# Minibinder design against a Cuniculiplasma CoA-binding protein

The target is a CoA-binding protein from Cuniculiplasma.

Target sequence: MNEAKVIKDVLKGNKSVAVVGISNKTDRDSYKVSKYLMDHGFKVIPINPTFDQWEGLKCYPDLKSASKEHKIDVVDIFRKSEAVVPVVEESLTIKPEFIWMQLGVENMEAAKLAEENSIKVIMNKCIMEEHKKMNVGVA

Starting binder sequence: QDEEELEDELADIYYDMKQAETFEEYERRRRRRGFKTSFSEEELRLLFQAEQVLPGNRQEVVRKFLAYLESEEGREEFLRYARRMLRENQ

Backbone model:
């Protein structure tokens, strides 16, 4: 399956997106992207162990705790490339349809691990920018 | 600025420590991946042990650790607190 088709499949419908590394600081990309997703029909599940609320939503310390209360379709990762593997390892038990590594985040070991477990991977792209590109001209 | 970097680092440490059964396993995995840390080995050992044995929410442990790291005095207070709690829960 080519990347363009995977991106389209991720962005089609009302998917649930667990945002790993979400921030409460409004000037951070993880905040801006998550706010965009929430405003455009996606269910945002905030994941960050350093705080307990994001925009009035419960913020979970990890994917496992969030998965007890939410179905997770997409794991959207805002972590440094060298810190991605543990997140993907946890995702193997959650079995999301997709793992999305944001712009500047790329880890081939993590991608291989996810794909070997039938999880589709996008790397080094901004999910917000891809969504905007897909919806150009939609009034 | 330094606070934001510490928050990011602690989140990364939290995820990596969850996957290890021993501190030695954690350190081996961290070094293999090239994950650099601003914390001493002693600080990392205490955090690892506190996360394994403290009842309740690991997120709370991380938040307390972050709050105490806002100053050098706070670091010393957290380390004393963690050592005391680990002794009482062994």
């Amino acid at each position: 399956m080519n990347e363009a088709k995977v991106i389209k499949d991720v962005l089609k419908g009302n998917k649930s997106v667990a945002v790993v590394g979400i921030s409460n600081k409004t000037d951070r990309d993880s905040y801006k992207v998550s706010k965009y997703l929430m405003d455009h029909g996606f269910k945002v599940i905030p994941i960050n162990p350093t705080f307990d609320q994001w925009e009035g939503l419960k913020c979970y310390p990890d994917l496992k705790s969030a998965s007890k209360e939410h179905k997770i379709d997409v794991v959207d990762i805002f972590r440094k490339s060298e810190a991605v593997v543990p997140v993907v390892e946890e995702s193997l038990t959650i079995k999301p349809e997709f793992i999305w590594m944001q712009l500047g985040v790329e880890n081939m070991e993590a991608a291989k691990l996810a794909e070997e477990n039938s999880i589709k991977v996008i790397m080094n792209k901004c999910i917000m920018e891809e969504h905007k590109k897909m919806n150009v001209g939609v009034a | 600025q330094d606070e934001e970097e510490l928050e990011d680092e602690l989140a990364d440490i939290y995820y990596d420590m969850k996957q290890a059964e021993t501190f030695e396993e954690y350190e081996r995995r961290r070094r293999r991946r090239g994950f650099k840390t601003s914390f001493s080995e002693e600080e990392l050992r205490l955090l690892f042990q506190a996360e394994q044995v403290l009842p309740g929410n690991r997120q709370e442990v991380v938040r307390k650790f972050l709050a105490y790291l806002e100053s050098e005095e706070g670091r010393e207070e957290f380390l004393r607190y963690a050592r005391r709690m680990l002794r009482e829960n062994q």

Every structure and outcome here is a model's prediction rather than an experimental measurement.

Step 1. With Tyr15Glu in the binder's helix 1 and Gln59Arg in its helix 4, predicted binding goes down. Neither this variant nor the starting design has a reliable placement on the target, so contacts cannot explain the drop. The starting design remains the parent, the best design so far, on which the next swaps are made.

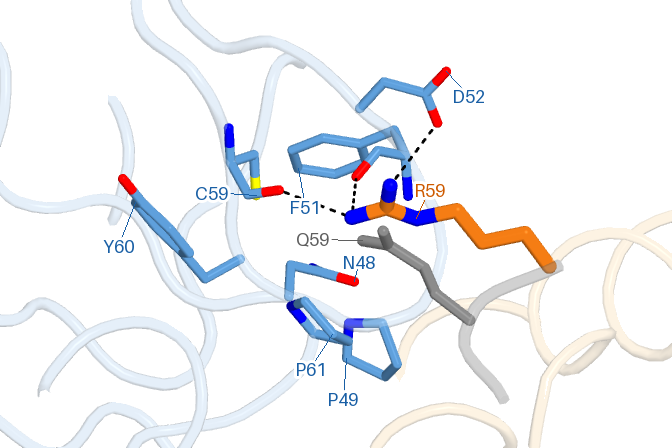
Gln59Arg, with the old side chain in gray, the new one in orange, and target residues including Asn48, Phe51, Asp52 and Cys59 in blue. Dashes in these pictures mark polar contacts in a single prediction; some don't hold up in repeat predictions, and the text doesn't count them.

Step 2. With Glu4Leu, Glu7Gly and Asp8Asn, the modelled complex seems more loosely bound. The swaps strip three negative charges from helix 1, and glycine tends to weaken a helix. Either could matter, but there is no dependable interface to check. The parent stays.

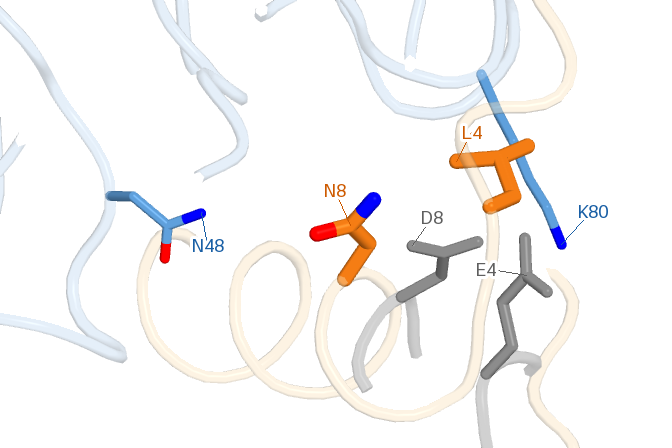
Glu4Leu and Asp8Asn with target Asn48 and Lys80, the old binder overlaid on the new pose.

Step 3. After Tyr15Glu and Leu69Gln, the binder is expected to lose affinity relative to the parent. Helix 1 gives up an aromatic ring and helix 4 a hydrophobic side chain, and the placement remains uncertain. Both variants carrying Glu15 fare worse, which suggests that an acid is unwelcome there, although neither tests it alone.

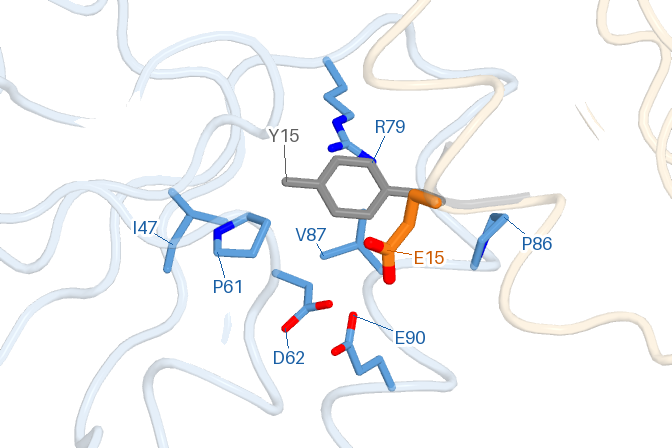
Tyr15Glu with target residues including Asp62, Pro86, Val87 and Glu90.

Step 4. The pair Asp8Asn and Asp12Tyr is predicted to underperform the parent. Two acids a turn apart on helix 1 become a neutral amide and a bulky ring. The binder still has no settled position, so the loss cannot be traced to a contact, and the swaps are dropped.

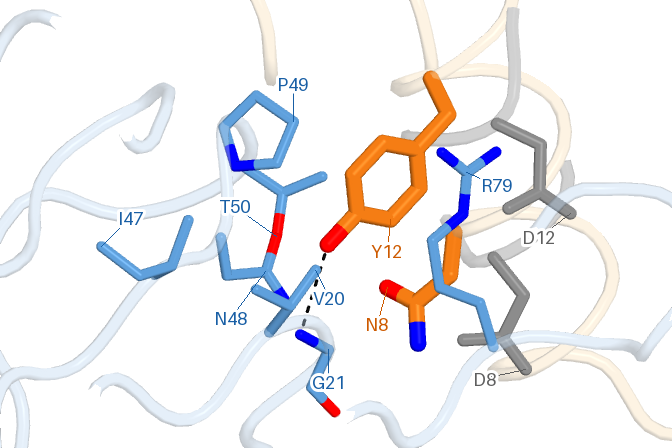
Asp12Tyr and Asp8Asn with target residues including Asn48, Pro49, Thr50 and Arg79.

Step 5. With Ala11Val and Asp12Glu in helix 1 and Leu66Ile in helix 4, computed binding falls. Each swap keeps its residue's chemical class while changing length or branching. Neither design docks convincingly, which leaves the cause open, and the parent is kept.

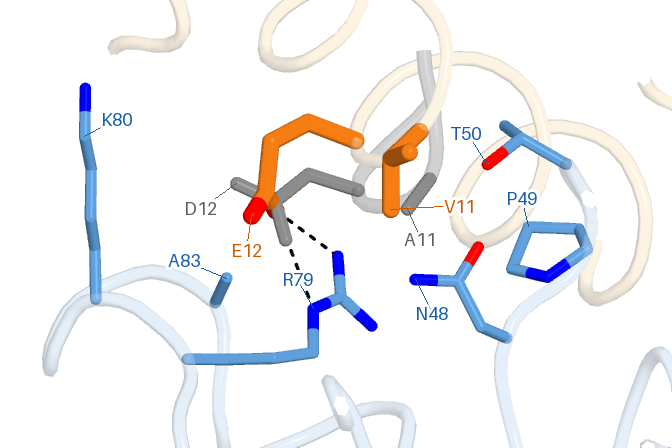
Asp12Glu and Ala11Val with target residues including Pro49, Thr50, Arg79 and Lys80.

Step 6. With Val62Ile alone, the modelled complex seems about as tightly bound as before. One extra carbon on this helix 4 side chain does not settle the binder onto the target, and the swap is not kept.

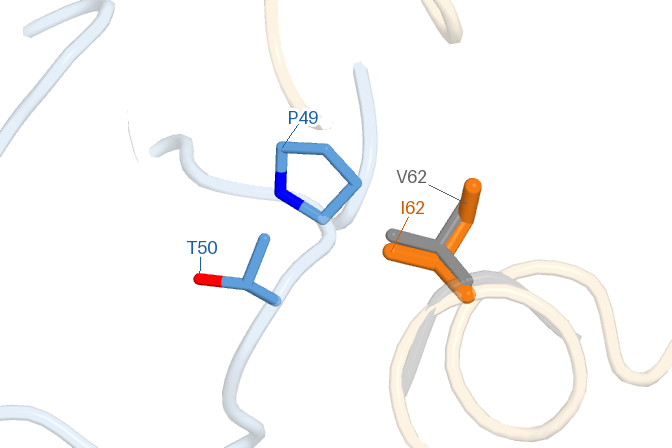
Val62Ile with target Pro49 and Thr50.

Step 7. After Glu4Asn and Leu66Ile, predicted affinity is roughly level with the parent, which stays. The binding geometry is still unresolved. Leu66Ile also appears in step 5, so its apparent harmlessness here hints that the earlier loss comes from the helix 1 swaps.

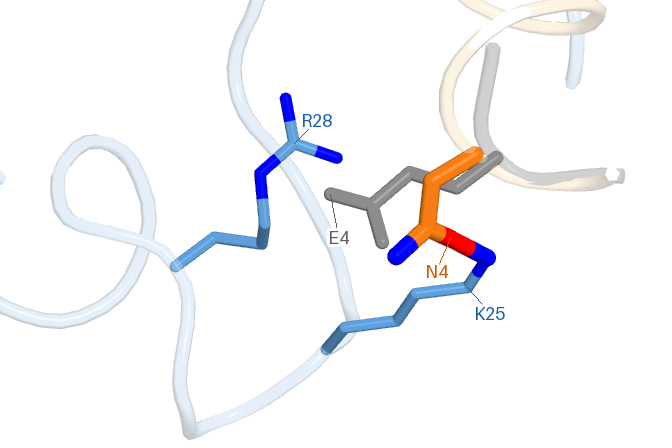
Glu4Asn with target Lys25 and Arg28.

Step 8. The set Glu4Lys, Tyr15Phe and Leu66Val roughly matches the parent in the prediction. It reverses a charge and removes a hydroxyl on helix 1, and shortens a side chain on helix 4. A tie between two designs without a trustworthy placement says little about these positions, and nothing is carried forward.

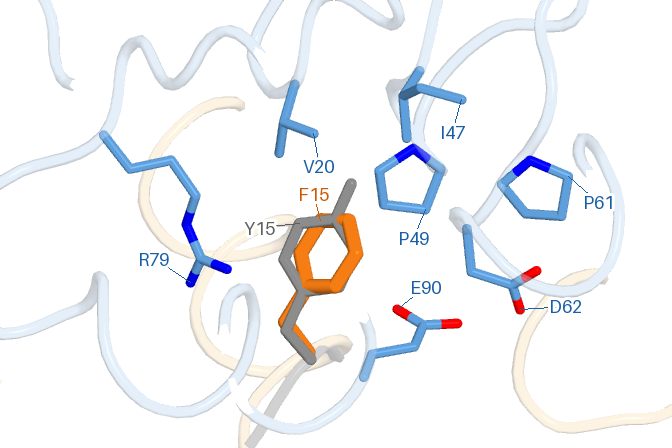
Tyr15Phe with target residues including Val20, Ile47, Pro61 and Asp62.

Step 9. With Ala11Ile and Asp16Glu, both in helix 1, predicted binding goes up sharply. The binder now takes a well-defined position. Its Ile11 rests against target Pro49, Thr50 and Arg79, while its Glu16 lies against target Pro86, despite the nearby like charge of target Glu89. Isoleucine plausibly fills a space that alanine is too small for, and glutamate offers a longer carbon stem than aspartate. Valine at binder position 11 brings no such gain in step 5, so exact size or the accompanying swaps may matter. The two swaps share the credit, and this design becomes the parent.

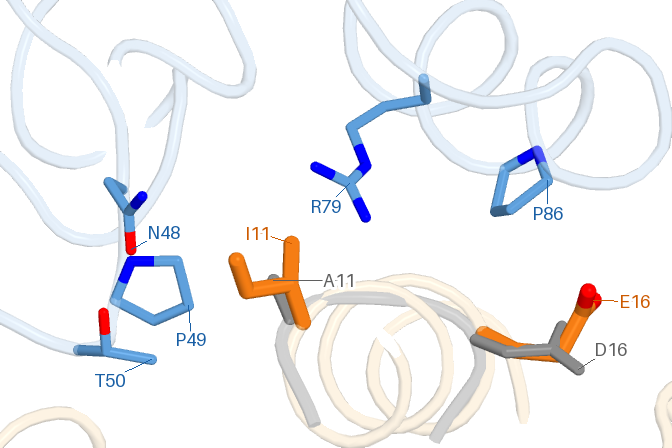
Ala11Ile and Asp16Glu with target Asn48, Pro49, Thr50, Arg79 and Pro86.

Step 10. With Tyr15Phe and Arg33Leu, the modelled complex seems about as tightly bound as the parent's. Binder Tyr15 sits among target Val20, Pro49, Asp62, Pro86 and Val87 and hydrogen bonds to the backbone of target Pro61. Phenylalanine loses that bond but keeps most of the packing, trading target Pro49 for Ile47. In helix 2, binder Leu33 still touches target Val85 but lacks arginine's salt bridge to target Glu109. Neither polar link appears essential, and the ring probably matters more than its hydroxyl. The parent stays.

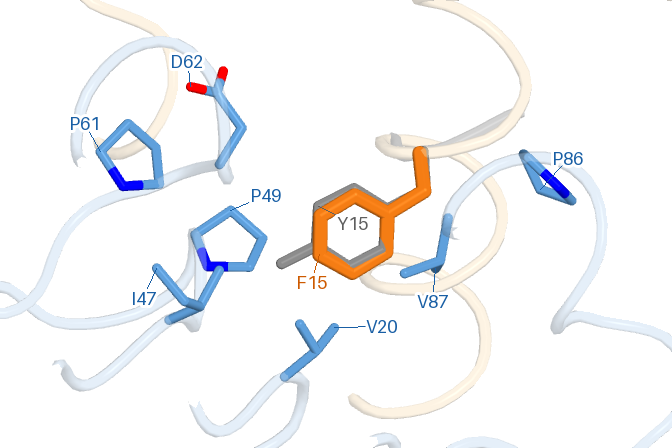
Tyr15Phe with target residues including Val20, Ile47, Pro61, Pro86 and Val87.

Step 11. After Glu7Arg, Arg33Ala and Phe35Leu, the binder shows a predicted gain in affinity. Binder Arg7 packs against and hydrogen bonds to target Thr50, as the glutamate does in the parent. Binder Ala33 gives up target Val85 and Glu109 and only grazes Glu82, while the binder's loop residue Leu35 keeps target Glu82 but leaves Ala83. Elsewhere, binder Asp12 also leaves target Ala83, binder Gln59 loses its hydrogen bond to the backbone of target Asn48, and binder Glu16 is no longer close to target Glu89. Relief of that repulsion may help, but the contacts, mostly lost, do not clearly explain the gain. All three swaps enter the parent.

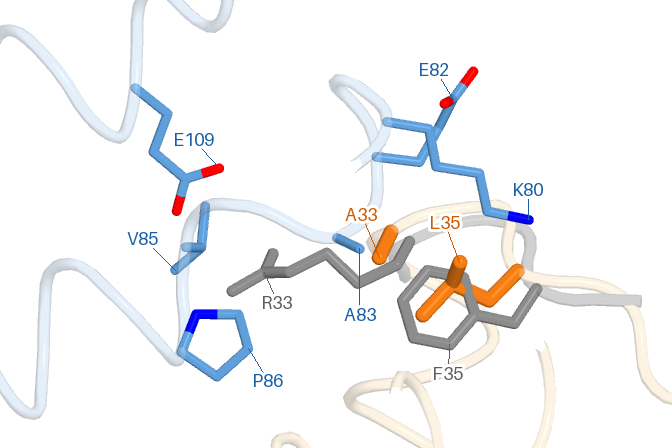
Phe35Leu and Arg33Ala with target residues including Glu82, Ala83, Val85 and Glu109.

Step 12. The pair Leu35Gly and Leu66Lys is predicted to underperform the parent by a wide margin. In the parent, binder Leu35 leans on target Glu82 and binder Leu66 on target Thr50, whereas the variant can no longer be placed reliably. Glycine removes a side chain and may loosen the loop, and lysine puts a charge where a hydrophobic group packs. The latter fits the loss of a nonpolar character that isoleucine and valine preserve in steps 7 and 8, but either swap could be responsible. Both are discarded.

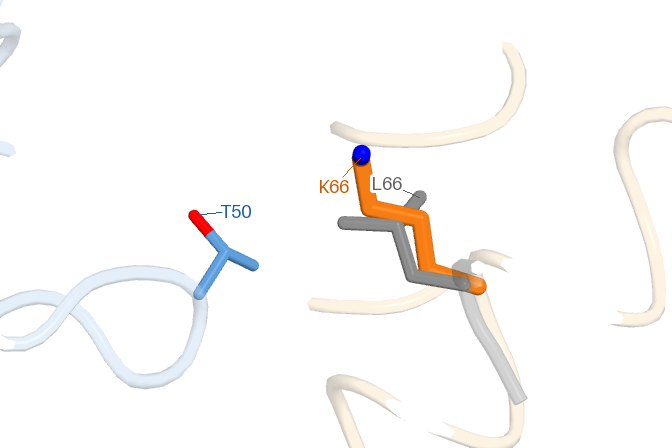
Leu66Lys with target Thr50.

Step 13. With Tyr15Arg and Arg63Asn, computed binding drops steeply. Binder Arg15 keeps only target Pro86 from tyrosine's contacts and brings a positive charge near target Arg79. On helix 4, binder Arg63 lies along target Thr50, Phe51 and Asp52, hydrogen bonding to the Phe51 backbone and pairing with Asp52, while asparagine makes no lasting contact. The binder shifts, so that its Ile11 leaves target Thr50 and its Tyr14 loses a hydrogen bond to target Asp62. Its Glu4 trades target Lys25 for Ser23 and Arg28, and its Asp2 gains a salt bridge to that arginine. A charge in a largely nonpolar pocket is a likely cause, though it is not isolated. The parent stays.

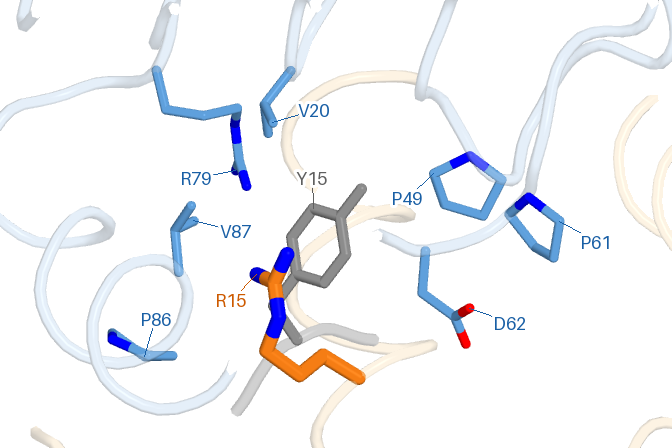
Tyr15Arg with target residues including Val20, Asp62, Arg79 and Pro86.

Step 14. With Gln1Leu, the modelled complex seems about as tightly bound. Neither side chain at the binder's N-terminus holds a contact with the target, which fits the lack of effect. The swap is not kept.

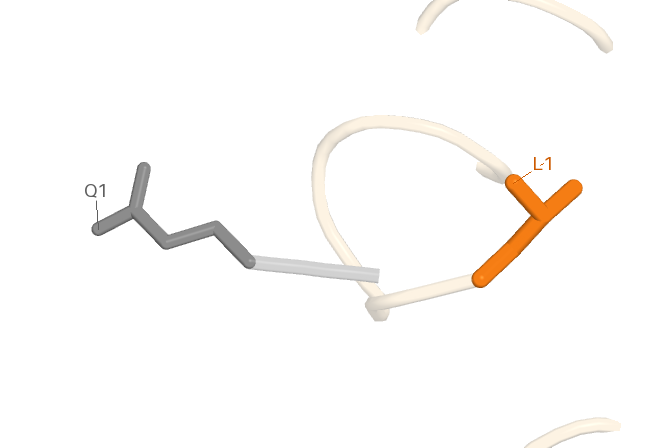
Gln1Leu, with the old binder overlaid on the new pose and no target residue near enough to draw.

Step 15. After Tyr15Trp, Gln19Met and Glu51Leu, the binder is expected to gain affinity over the parent. Binder Trp15 keeps target Val20, Asp62, Pro86 and Val87 and extends to Leu63 and Glu90, without the hydrogen bond to Pro61. Binder Met19 covers target Pro86 and Glu89, just as glutamine does, and binder position 51 in helix 3 has no stable target contact in either form. Binder Ile11 adds target Asn48, binder Val62 adds target Pro49, and binder Gln59 hydrogen bonds to the backbone of target Cys59. Meanwhile binder Arg63 lets go of target Asp52 and the Phe51 backbone. A larger ring filling the pocket would fit the other results at position 15, but the gain belongs to the set, which becomes the parent.

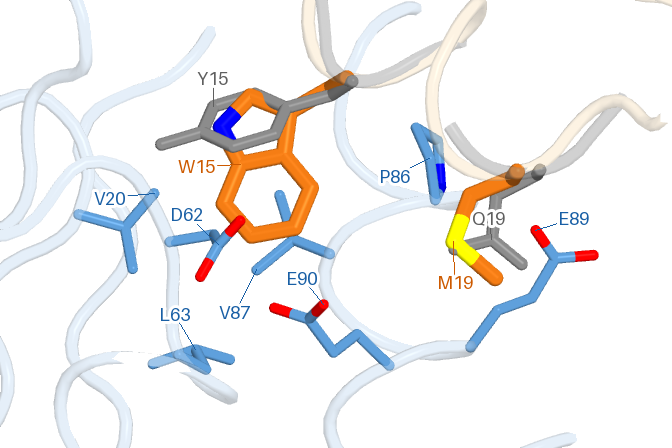
Tyr15Trp and Gln19Met with target residues including Val20, Leu63, Pro86, Glu89 and Glu90.

Step 16. The pair Ala33Thr and Arg58Glu is predicted to roughly match the parent. Binder Thr33 meets target Glu82 more fully than alanine, and binder position 58 in helix 4 goes from brushing target Asp62 to brushing Pro61. Binder Leu35 picks up target Ala83, while binder Asp12 loses its salt bridge to target Lys80. These changes may offset one another, and the parent is retained.

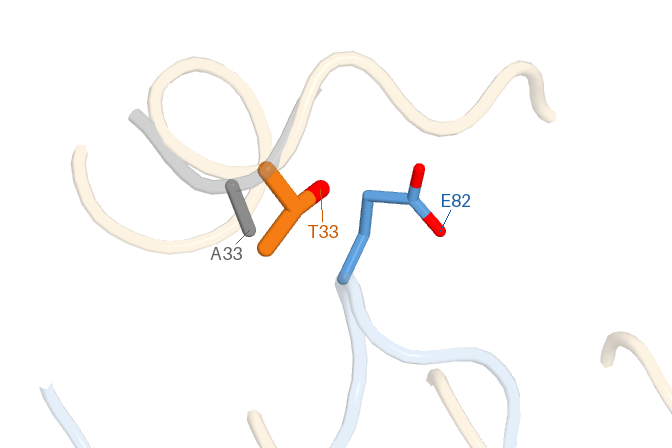
Ala33Thr with target Glu82.

Step 17. With Ala50Leu alone, predicted binding goes up. This position in the binder's helix 3 makes no persistent target contact before or after, so the interface does not explain the result. Leucine may improve packing between the binder's own helices, though that is conjecture. The swap is carried forward.

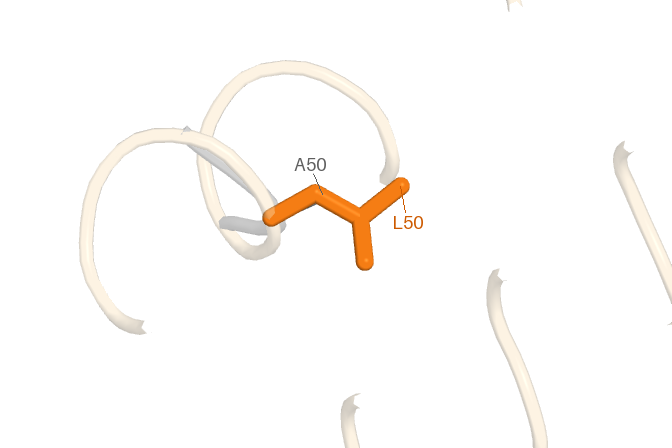
Ala50Leu, with no target residue near enough to draw.

Step 18. With Ile11Ala, Glu16Asp and Gln59Arg, the modelled complex seems far more loosely bound. Binder Ala11 keeps target Pro49 but loses Asn48, Thr50 and Arg79, and binder Asp16 scarcely reaches target Pro86. In the parent, binder Gln59 hydrogen bonds to the backbones of target Asn48, Phe51 and Cys59 and rests on Pro49 and Pro61. Arginine keeps only the Cys59 bond and leans on target Asp52 instead. Binder Asp8 also loses its salt bridge to target Arg79, although binder Glu4 gains a hydrogen bond to target Ser23. Undoing step 9 probably costs packing, but Gln59Arg, also part of the loss in step 1, may contribute. The parent stays.

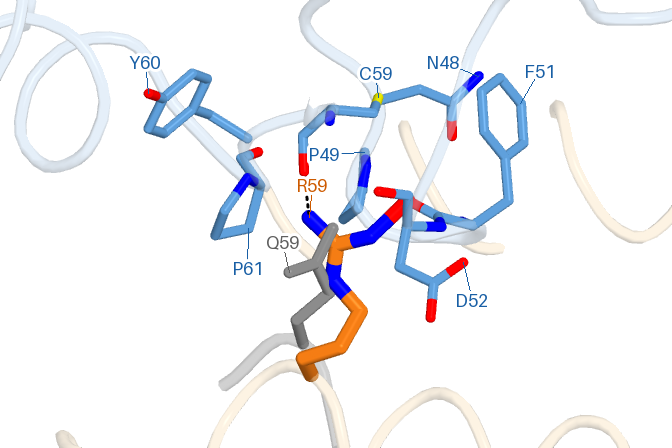
Gln59Arg with target residues including Asn48, Phe51, Asp52 and Cys59.

The best design overall comes from step 17, with a confidently modelled interface and far better predicted binding than the start. It carries Glu7Arg, Ala11Ile, Tyr15Trp, Asp16Glu, Gln19Met, Arg33Ala, Phe35Leu, Ala50Leu and Glu51Leu.

Final binder sequence: QDEEELRDELIDIYWEMKMAETFEEYERRRRRAGLKTSFSEEELRLLFQLLQVLPGNRQEVVRKFLAYLESEEGREEFLRYARRMLRENQ

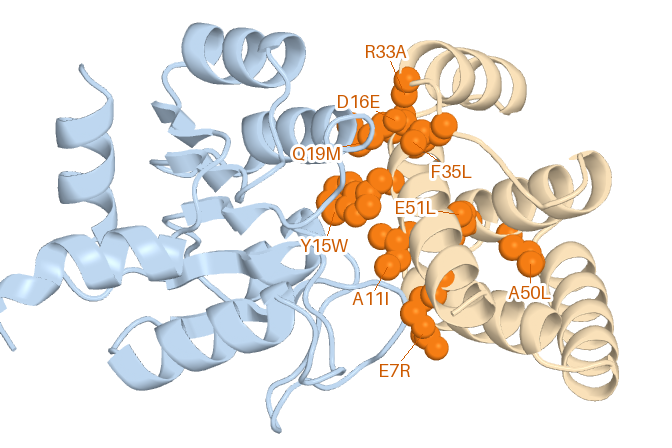
The whole final complex, with the target in pale blue, the binder in pale orange and side chains that differ from the start as orange spheres.

The predictions favor a binder whose helix 1 lays large nonpolar side chains against the target. Binder position 11 suits isoleucine, which spans target Asn48 to Thr50 and Arg79, accompanied by a glutamate at position 16 long enough to reach target Pro86. Binder position 15 suits an aromatic ring in the pocket formed by target Val20, Leu63, Pro86 and Val87, and the best design has tryptophan there with Met19 alongside. These preferences are inferred from grouped swaps.

Around that core, the modelled interface pairs opposite charges. Binder Glu4, Asp8 and Asp12 face the target's basic patch of Arg28, Arg79 and Lys80. Binder Lys18 pairs with target Asp62 and Glu90, and binder Arg29, Arg32 and Arg63 with target Glu89, Glu109 and Asp52, respectively. Hydrogen bonds run from binder Arg7 to target Thr50, from binder Tyr14 to target Asp62, and from binder Gln59 to the target's loop backbone. Away from the interface, leucine at binder position 50 is the only swap predicted to help on its own.

The predictions disfavor designs that put either charge at binder position 15, shorten positions 11 and 16, or replace Gln59 with arginine. They also go against the variants that neutralize binder Asp8, and against combining glycine at position 35 with lysine at position 66.